The target is the molybdopterin synthase sulfur carrier subunit from Phycisphaerae.

Target sequence: MSRCMHITVLCFAELAEAIQTSRFELELPDDADVEAAMNILCTRYSPIRSRRDALAIAVNECFADSSHPLHHGDTMALVGPVSGG

Starting minibinder: MSEYAESYNFRFFEDAEQLIRLFRIFMKYLRRRSKRSPRAREILERWEDKYESLLESLENKENPEEVYEELSPMISEVLEIMFAQ

This is the structural model for those sequences.
Amino acid sequence: MSRCMHITVLCFAELAEAIQTSRFELELPDDADVEAAMNILCTRYSPIRSRRDALAIAVNECFADSSHPLHHGDTMALVGPVSGG
Amino acid sequence: MSEYAESYNFRFFEDAEQLIRLFRIFMKYLRRRSKRSPRAREILERWEDKYESLLESLENKENPEEVYEELSPMISEVLEIMFAQ
């Protein structure tokens, strides 16, 4: 049986307002990468789905691409442009 | 609604650690990229002193809305160079 892992997701600015939280845990399969995490988040949160192509992803304070592996205890920040206002 | 109202993230400012992590991500990225990018160097030079002062304000929980409003242009500038051709 696959082990699960947990990461912390950080959201900011209008995205955090849209989902009404700036920090939460996400349970993932043990072998997940950034793409897998983003697929789950886009399914659960329409504001993330609608902004997906504009978001940059940082893992443990370093920007990463979609194939970057994730490990238990990692922090994944969803960083989007701050539009207008 | 003013830019202040669009800073809905200030209601999540009680977790200033998250904003500090974001801006540490950005400064680390800018320092690395400035070696090869005059644009990144220009952004780094403009924000480096302000960033340290604003992070200190966040750590002391002083004027969180003002701090976020002052830092949000940096977020936009960094994301623009990340997605630029």

All structures and outcomes here are a model's predictions, plausible but untested by experiment.

## Variant 1: N9V, I25H, F83W

With N9V, I25H and F83W, the binder is predicted to bind much worse, and the starting design remains the incumbent. The model cannot place this variant reliably. Binder I25 originally rests against target A58, E61 and F63, and F83 against target A56. A polar histidine or bulky tryptophan may fit these largely nonpolar spots poorly, though neither is tested alone.

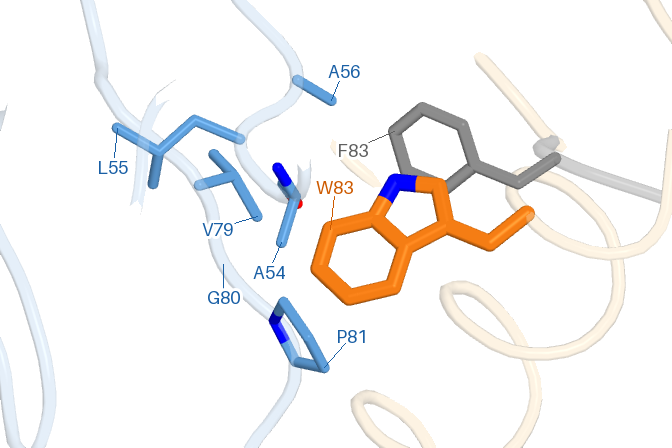
F83W overlaid on the earlier pose near target A56 and V79, with the old side chain gray, the new one orange and target residues blue. The close-ups each come from a single predicted structure, whose polar contacts are dashed; a bond that most other predictions lack is treated as absent in the text.

## Variant 2: Y8H, L79M

Y8H and L79M give a design that is predicted to bind better and becomes the incumbent. In the first helix, position 8 gives up target E17 and only grazes Q20, while binder F10 gains target A16, E17 and S22. In the fourth helix, M79 keeps target G80 and P81 but loses V79. Flexible methionine may suit that loop, although the credit could belong to either substitution.

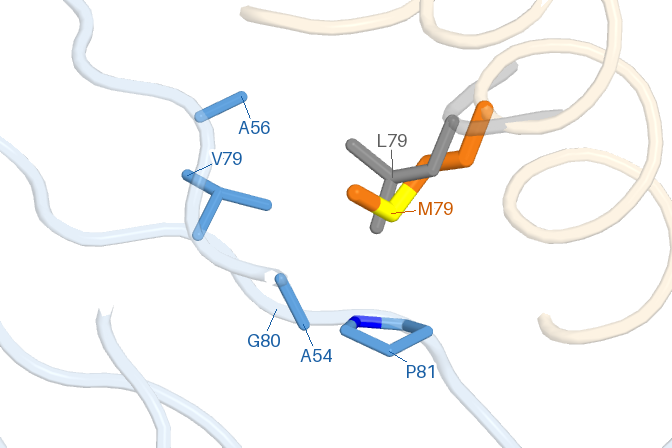
L79M beside target V79, G80 and P81.

## Variant 3: F10L, S76T, M82Y

Combining F10L, S76T and M82Y leaves predicted binding about the same, so the incumbent stays. Binder position 10 loses its hold on target A16, E17 and Q20 through S22. Meanwhile, Y82 adds target A56 to methionine's contact with F63, and T76 remains peripheral. Gains and losses may cancel.

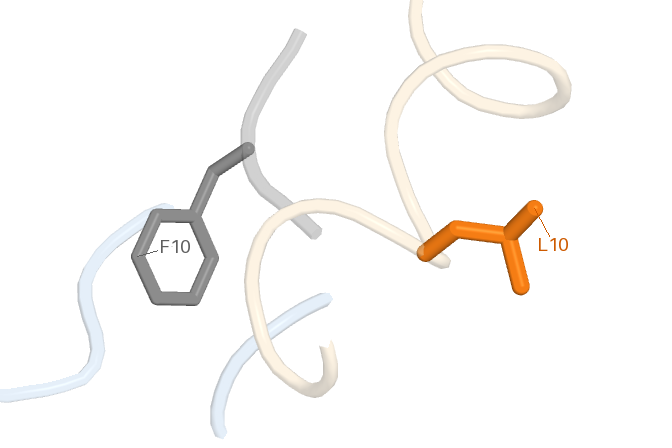
F10L, with the old binder overlaid on the new pose and no target residue near enough to show.

## Variant 4: N9F, F13T, E14N

The loop substitutions N9F, F13T and E14N are predicted to bind better, and all carry forward. Binder F13 only brushed target E17, whereas T13 nestles against target A16, T21 and S22. N14 hydrogen-bonds to the backbone of target C11 and A13 and touches F12, where glutamate had no stable contact. An amide can donate hydrogen bonds that a carboxylate cannot, which may explain the gain. Binder F9 has no lasting partner, and F10 loses contacts.

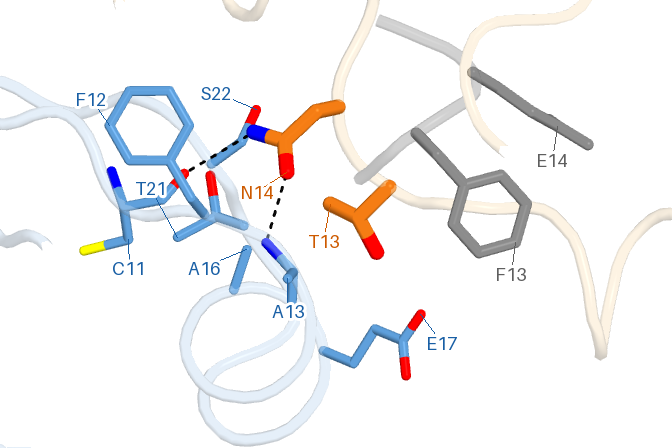
F13T and E14N near target C11, F12, A13 and S22, with the old binder overlaid on the new pose.

## Variant 5: R21H, L22Y

R21H and L22Y, in the second helix, are predicted to bind far worse and are dropped. No dependable pose emerges. In the incumbent, R21 touches target L10 and pairs with E61, while L22 sits against target F12 and V79. Tyrosine's larger ring and polar tip may be hard to accommodate on that hydrophobic patch.

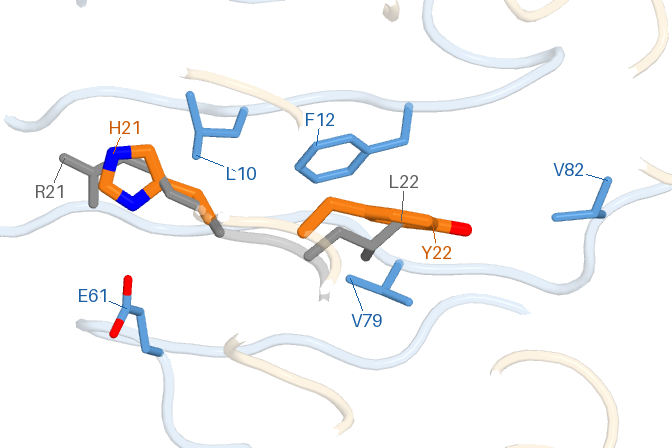
R21H and L22Y among target L10, F12, E61 and V79.

## Variant 6: Q18L, L22F, I25T

Predicted binding falls sharply with Q18L, L22F and I25T, and the incumbent holds. Again the pose is uncertain. Leucine cannot reproduce the hydrogen bond from binder Q18 to target S22, and threonine offers target A58 and F63 less nonpolar surface. A second aromatic at binder position 22 suggests crowding, without proving it.

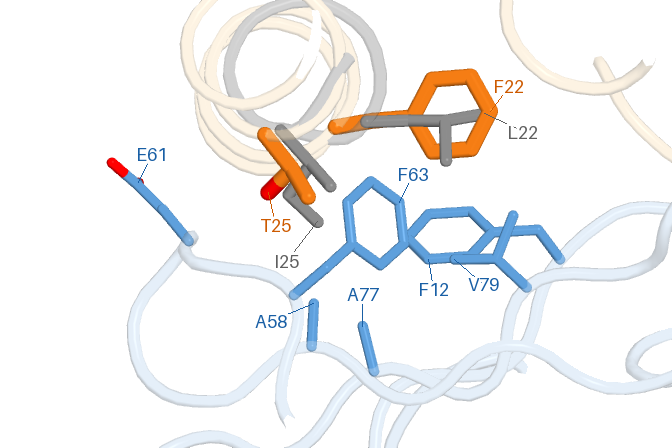
L22F and I25T near target F12, A58, F63 and V79.

## Variant 7: F10L

On its own, F10L is predicted to bind much worse and is not kept. Neither side chain contacts the target consistently, though binder K28 loses its salt bridge to target E61 and Y68 gains target V82. Local contacts do not explain this result. The same substitution was part of a neutral combination in variant 3, so F10 may now help shape the altered loop.

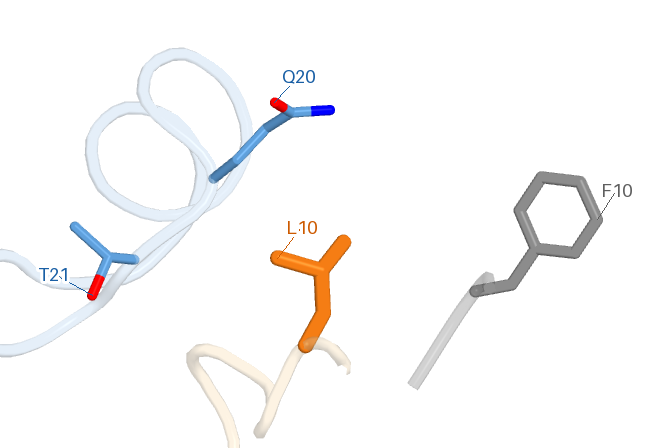
F10L near target Q20 and T21, with the old binder overlaid on the new pose.

## Variant 8: R21T

R21T is predicted to bind better, making it the new incumbent. Threonine gives up the salt bridge to target E61 and only skims L10, while binder S72 gains target V82. With binder R24 and K28 also facing E61, the arginine may have been redundant, and a shorter side chain may let the helices settle.

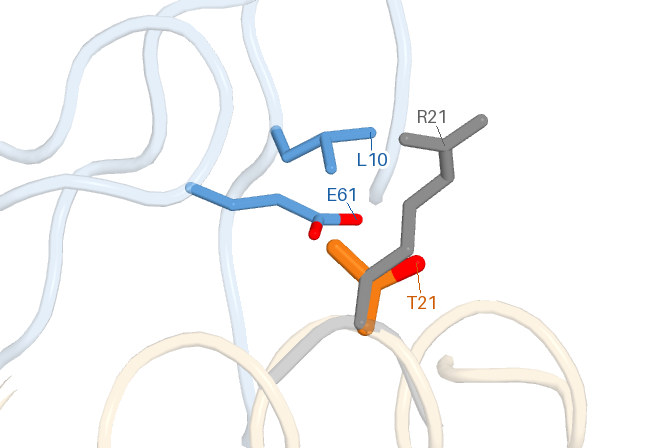
R21T beside target L10 and E61.

## Variant 9: T13I, Q18K, I25V, F83A

Together, T13I, Q18K, I25V and F83A are predicted to bind far worse, and none survives. The model finds no convincing placement. The substitutions alter two binder residues that meet target S22, T13 and Q18, and trim side chains facing target F63 and A56. The loss cannot be pinned on any one of them.

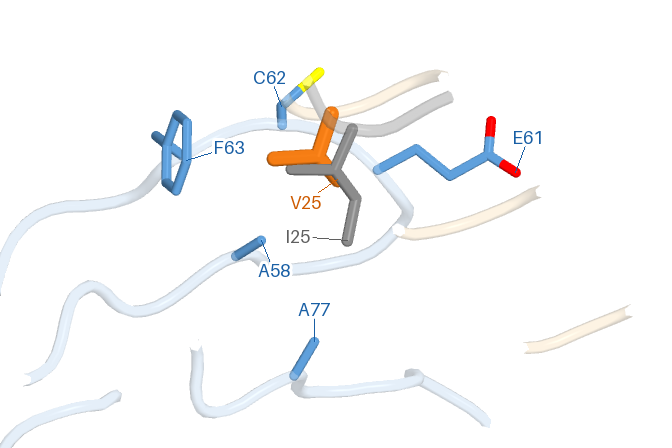
I25V near target A58, E61 and F63.

## Variant 10: Y68F

Y68F is predicted to bind worse, so tyrosine stays. Binder Y68, in the fourth helix, touches target A13, but phenylalanine makes no persistent contact. The missing hydroxyl may provide reach or help position the ring.

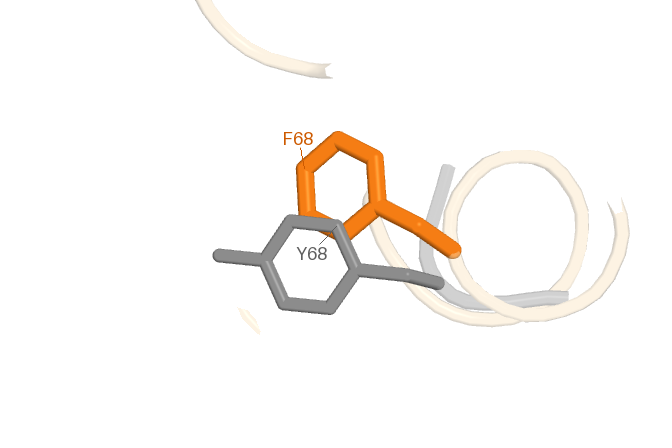
Y68F, with the old binder overlaid on the new pose and no target residue within drawing range.

## Variant 11: I25T, K28R, I75N, M82Y

The design carrying I25T, K28R, I75N and M82Y is predicted to bind better and takes over as incumbent. Binder R28 retains the salt bridge to target E61, adds a hydrogen bond to its backbone and reaches C62. N75 keeps target V82 and bonds to the backbone of G80, which isoleucine's side chain cannot do. Y82 spans target A56 and F63, while T25 loses A58. Elsewhere, binder D15 pairs with target R23, and binder Q18 and T21 meet target L10. The added polar contacts plausibly help, and I25T alone now seems an unlikely explanation for variant 6.

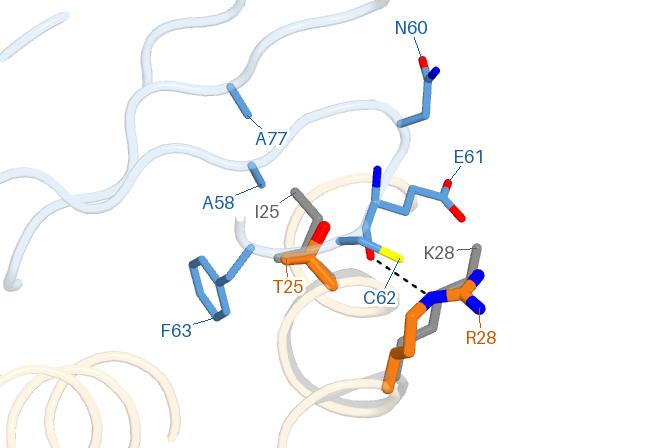
I25T and K28R around target E61, C62 and F63.

## Variant 12: F10Y, R11V, F26W, S72A

F10Y, R11V, F26W and S72A weaken predicted binding, leaving the incumbent in place. Binder F26 lies against target F63 and V79, but the larger tryptophan loses F63 and scarcely reaches V79. That may outweigh the new contacts of binder Y10 with target A13 and V82. Binder A72 keeps target V82, and V11 loses only a faint contact with target E17.

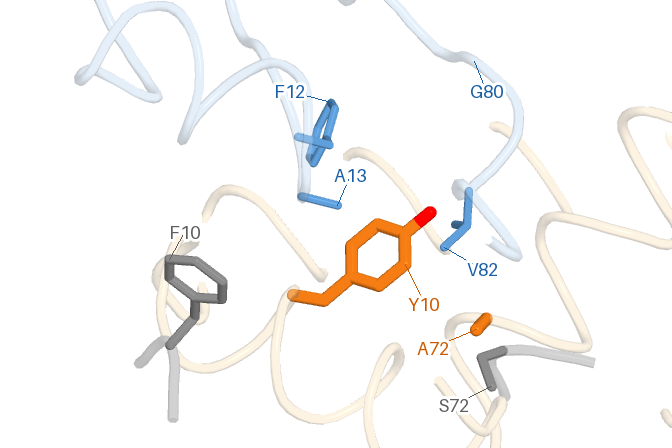
F10Y and S72A near target A13 and V82, with the old binder overlaid on the new pose.

## Variant 13: F10A, L22I, M79G

With F10A, L22I and M79G, the design is predicted to bind much worse and is set aside. Binder M79 by now covers target A56, F63, V79 and G80, all of which glycine abandons. Glycine also tends to destabilize helices. Binder I22 keeps target F12 but loses V79. The pose shifts, and binder N14 lets go of target C11 and F12. New polar contacts with target S22 and R23 apparently cannot compensate.

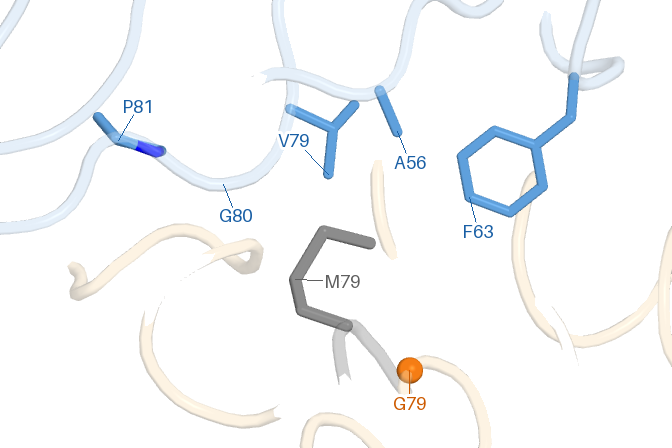
M79G facing target A56, F63, V79 and G80.

## Variant 14: N14L, L22E, R24K

N14L, L22E and R24K are predicted to bind far worse, and the incumbent stands. Binder L14 loses asparagine's hydrogen bonds to the target backbone. E22 puts a charge beside hydrophobic target F12 and loses V79. K24 still touches target E61 but no longer forms a salt bridge, and binder D15 parts from target R23. Any of these could contribute.

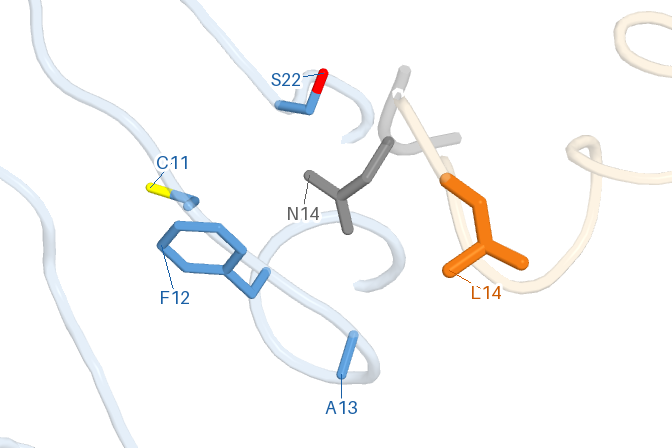
N14L beside target C11, F12 and A13.

## Variant 15: M1R, Q18S

M1R and Q18S are predicted to bind about as well as the incumbent, which is retained. Binder position 1 stays clear of the target. S18 keeps target L10 and moves its hydrogen bond from target S22 to R23, suggesting that a smaller polar residue can serve here.

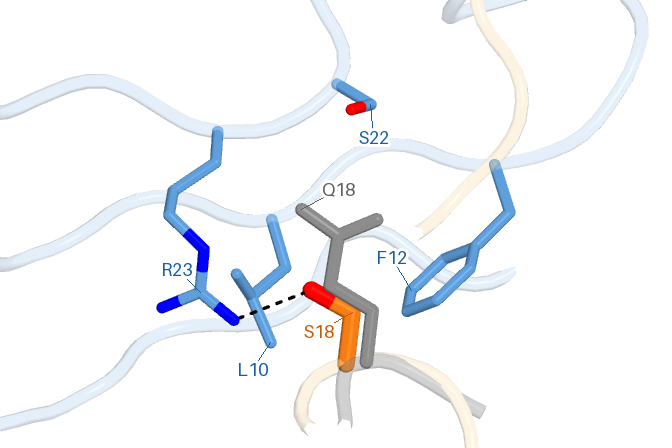
Q18S near target L10, S22 and R23.

## Variant 16: F9T, F12K, Q18S, T25I

The set F9T, F12K, Q18S and T25I is predicted to bind worse and is not adopted. Binder I25 regains target A58 and T9 meets target E17, but S18 now only grazes the target and K12 makes no stable contact. The contacts give no clear cause, though removing aromatics may unsettle the binder's loop.

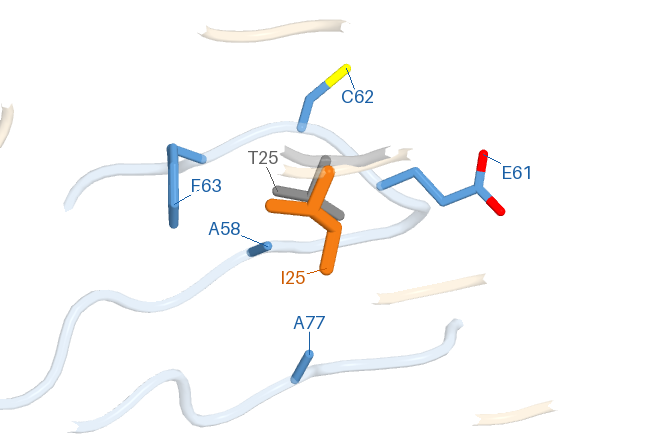
T25I beside target A58, E61 and F63.

## The final design

Variant 11 is the best overall and is predicted to bind far better than the start. Its modelled interface is confident, and it carries Y8H, N9F, F13T, E14N, R21T, I25T, K28R, I75N, L79M and M82Y.

Final sequence: MSEYAESHFFRFTNDAEQLITLFRTFMRYLRRRSKRSPRAREILERWEDKYESLLESLENKENPEEVYEELSPMNSEVMEIYFAQ

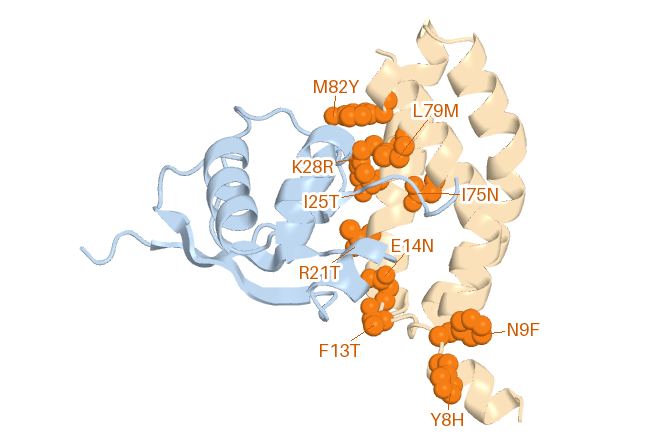
The final complex, with the target pale blue, the binder pale orange and side chains that differ from the start as orange spheres.

## What this target wants

The predictions favor a hydrophobic center covering target F12, A56, F63 and V79, supplied by binder L22, F26, Y29, M79, Y82 and F83. Around it, they favor well-placed polar side chains. Asparagines at binder positions 14 and 75 meet exposed target backbone, R24 and R28 engage target E61, and D15 pairs with target R23. Compact threonines suit binder positions 13 and 21, and position 18 accepts glutamine or, in some settings, serine.

The predictions also favor keeping binder Y68 and F10, even though F10 has no lasting target contact. They argue against replacing L22, enlarging F26, or stripping away M79 or the amide of N14, although each of those warnings comes from substitutions tested in combination.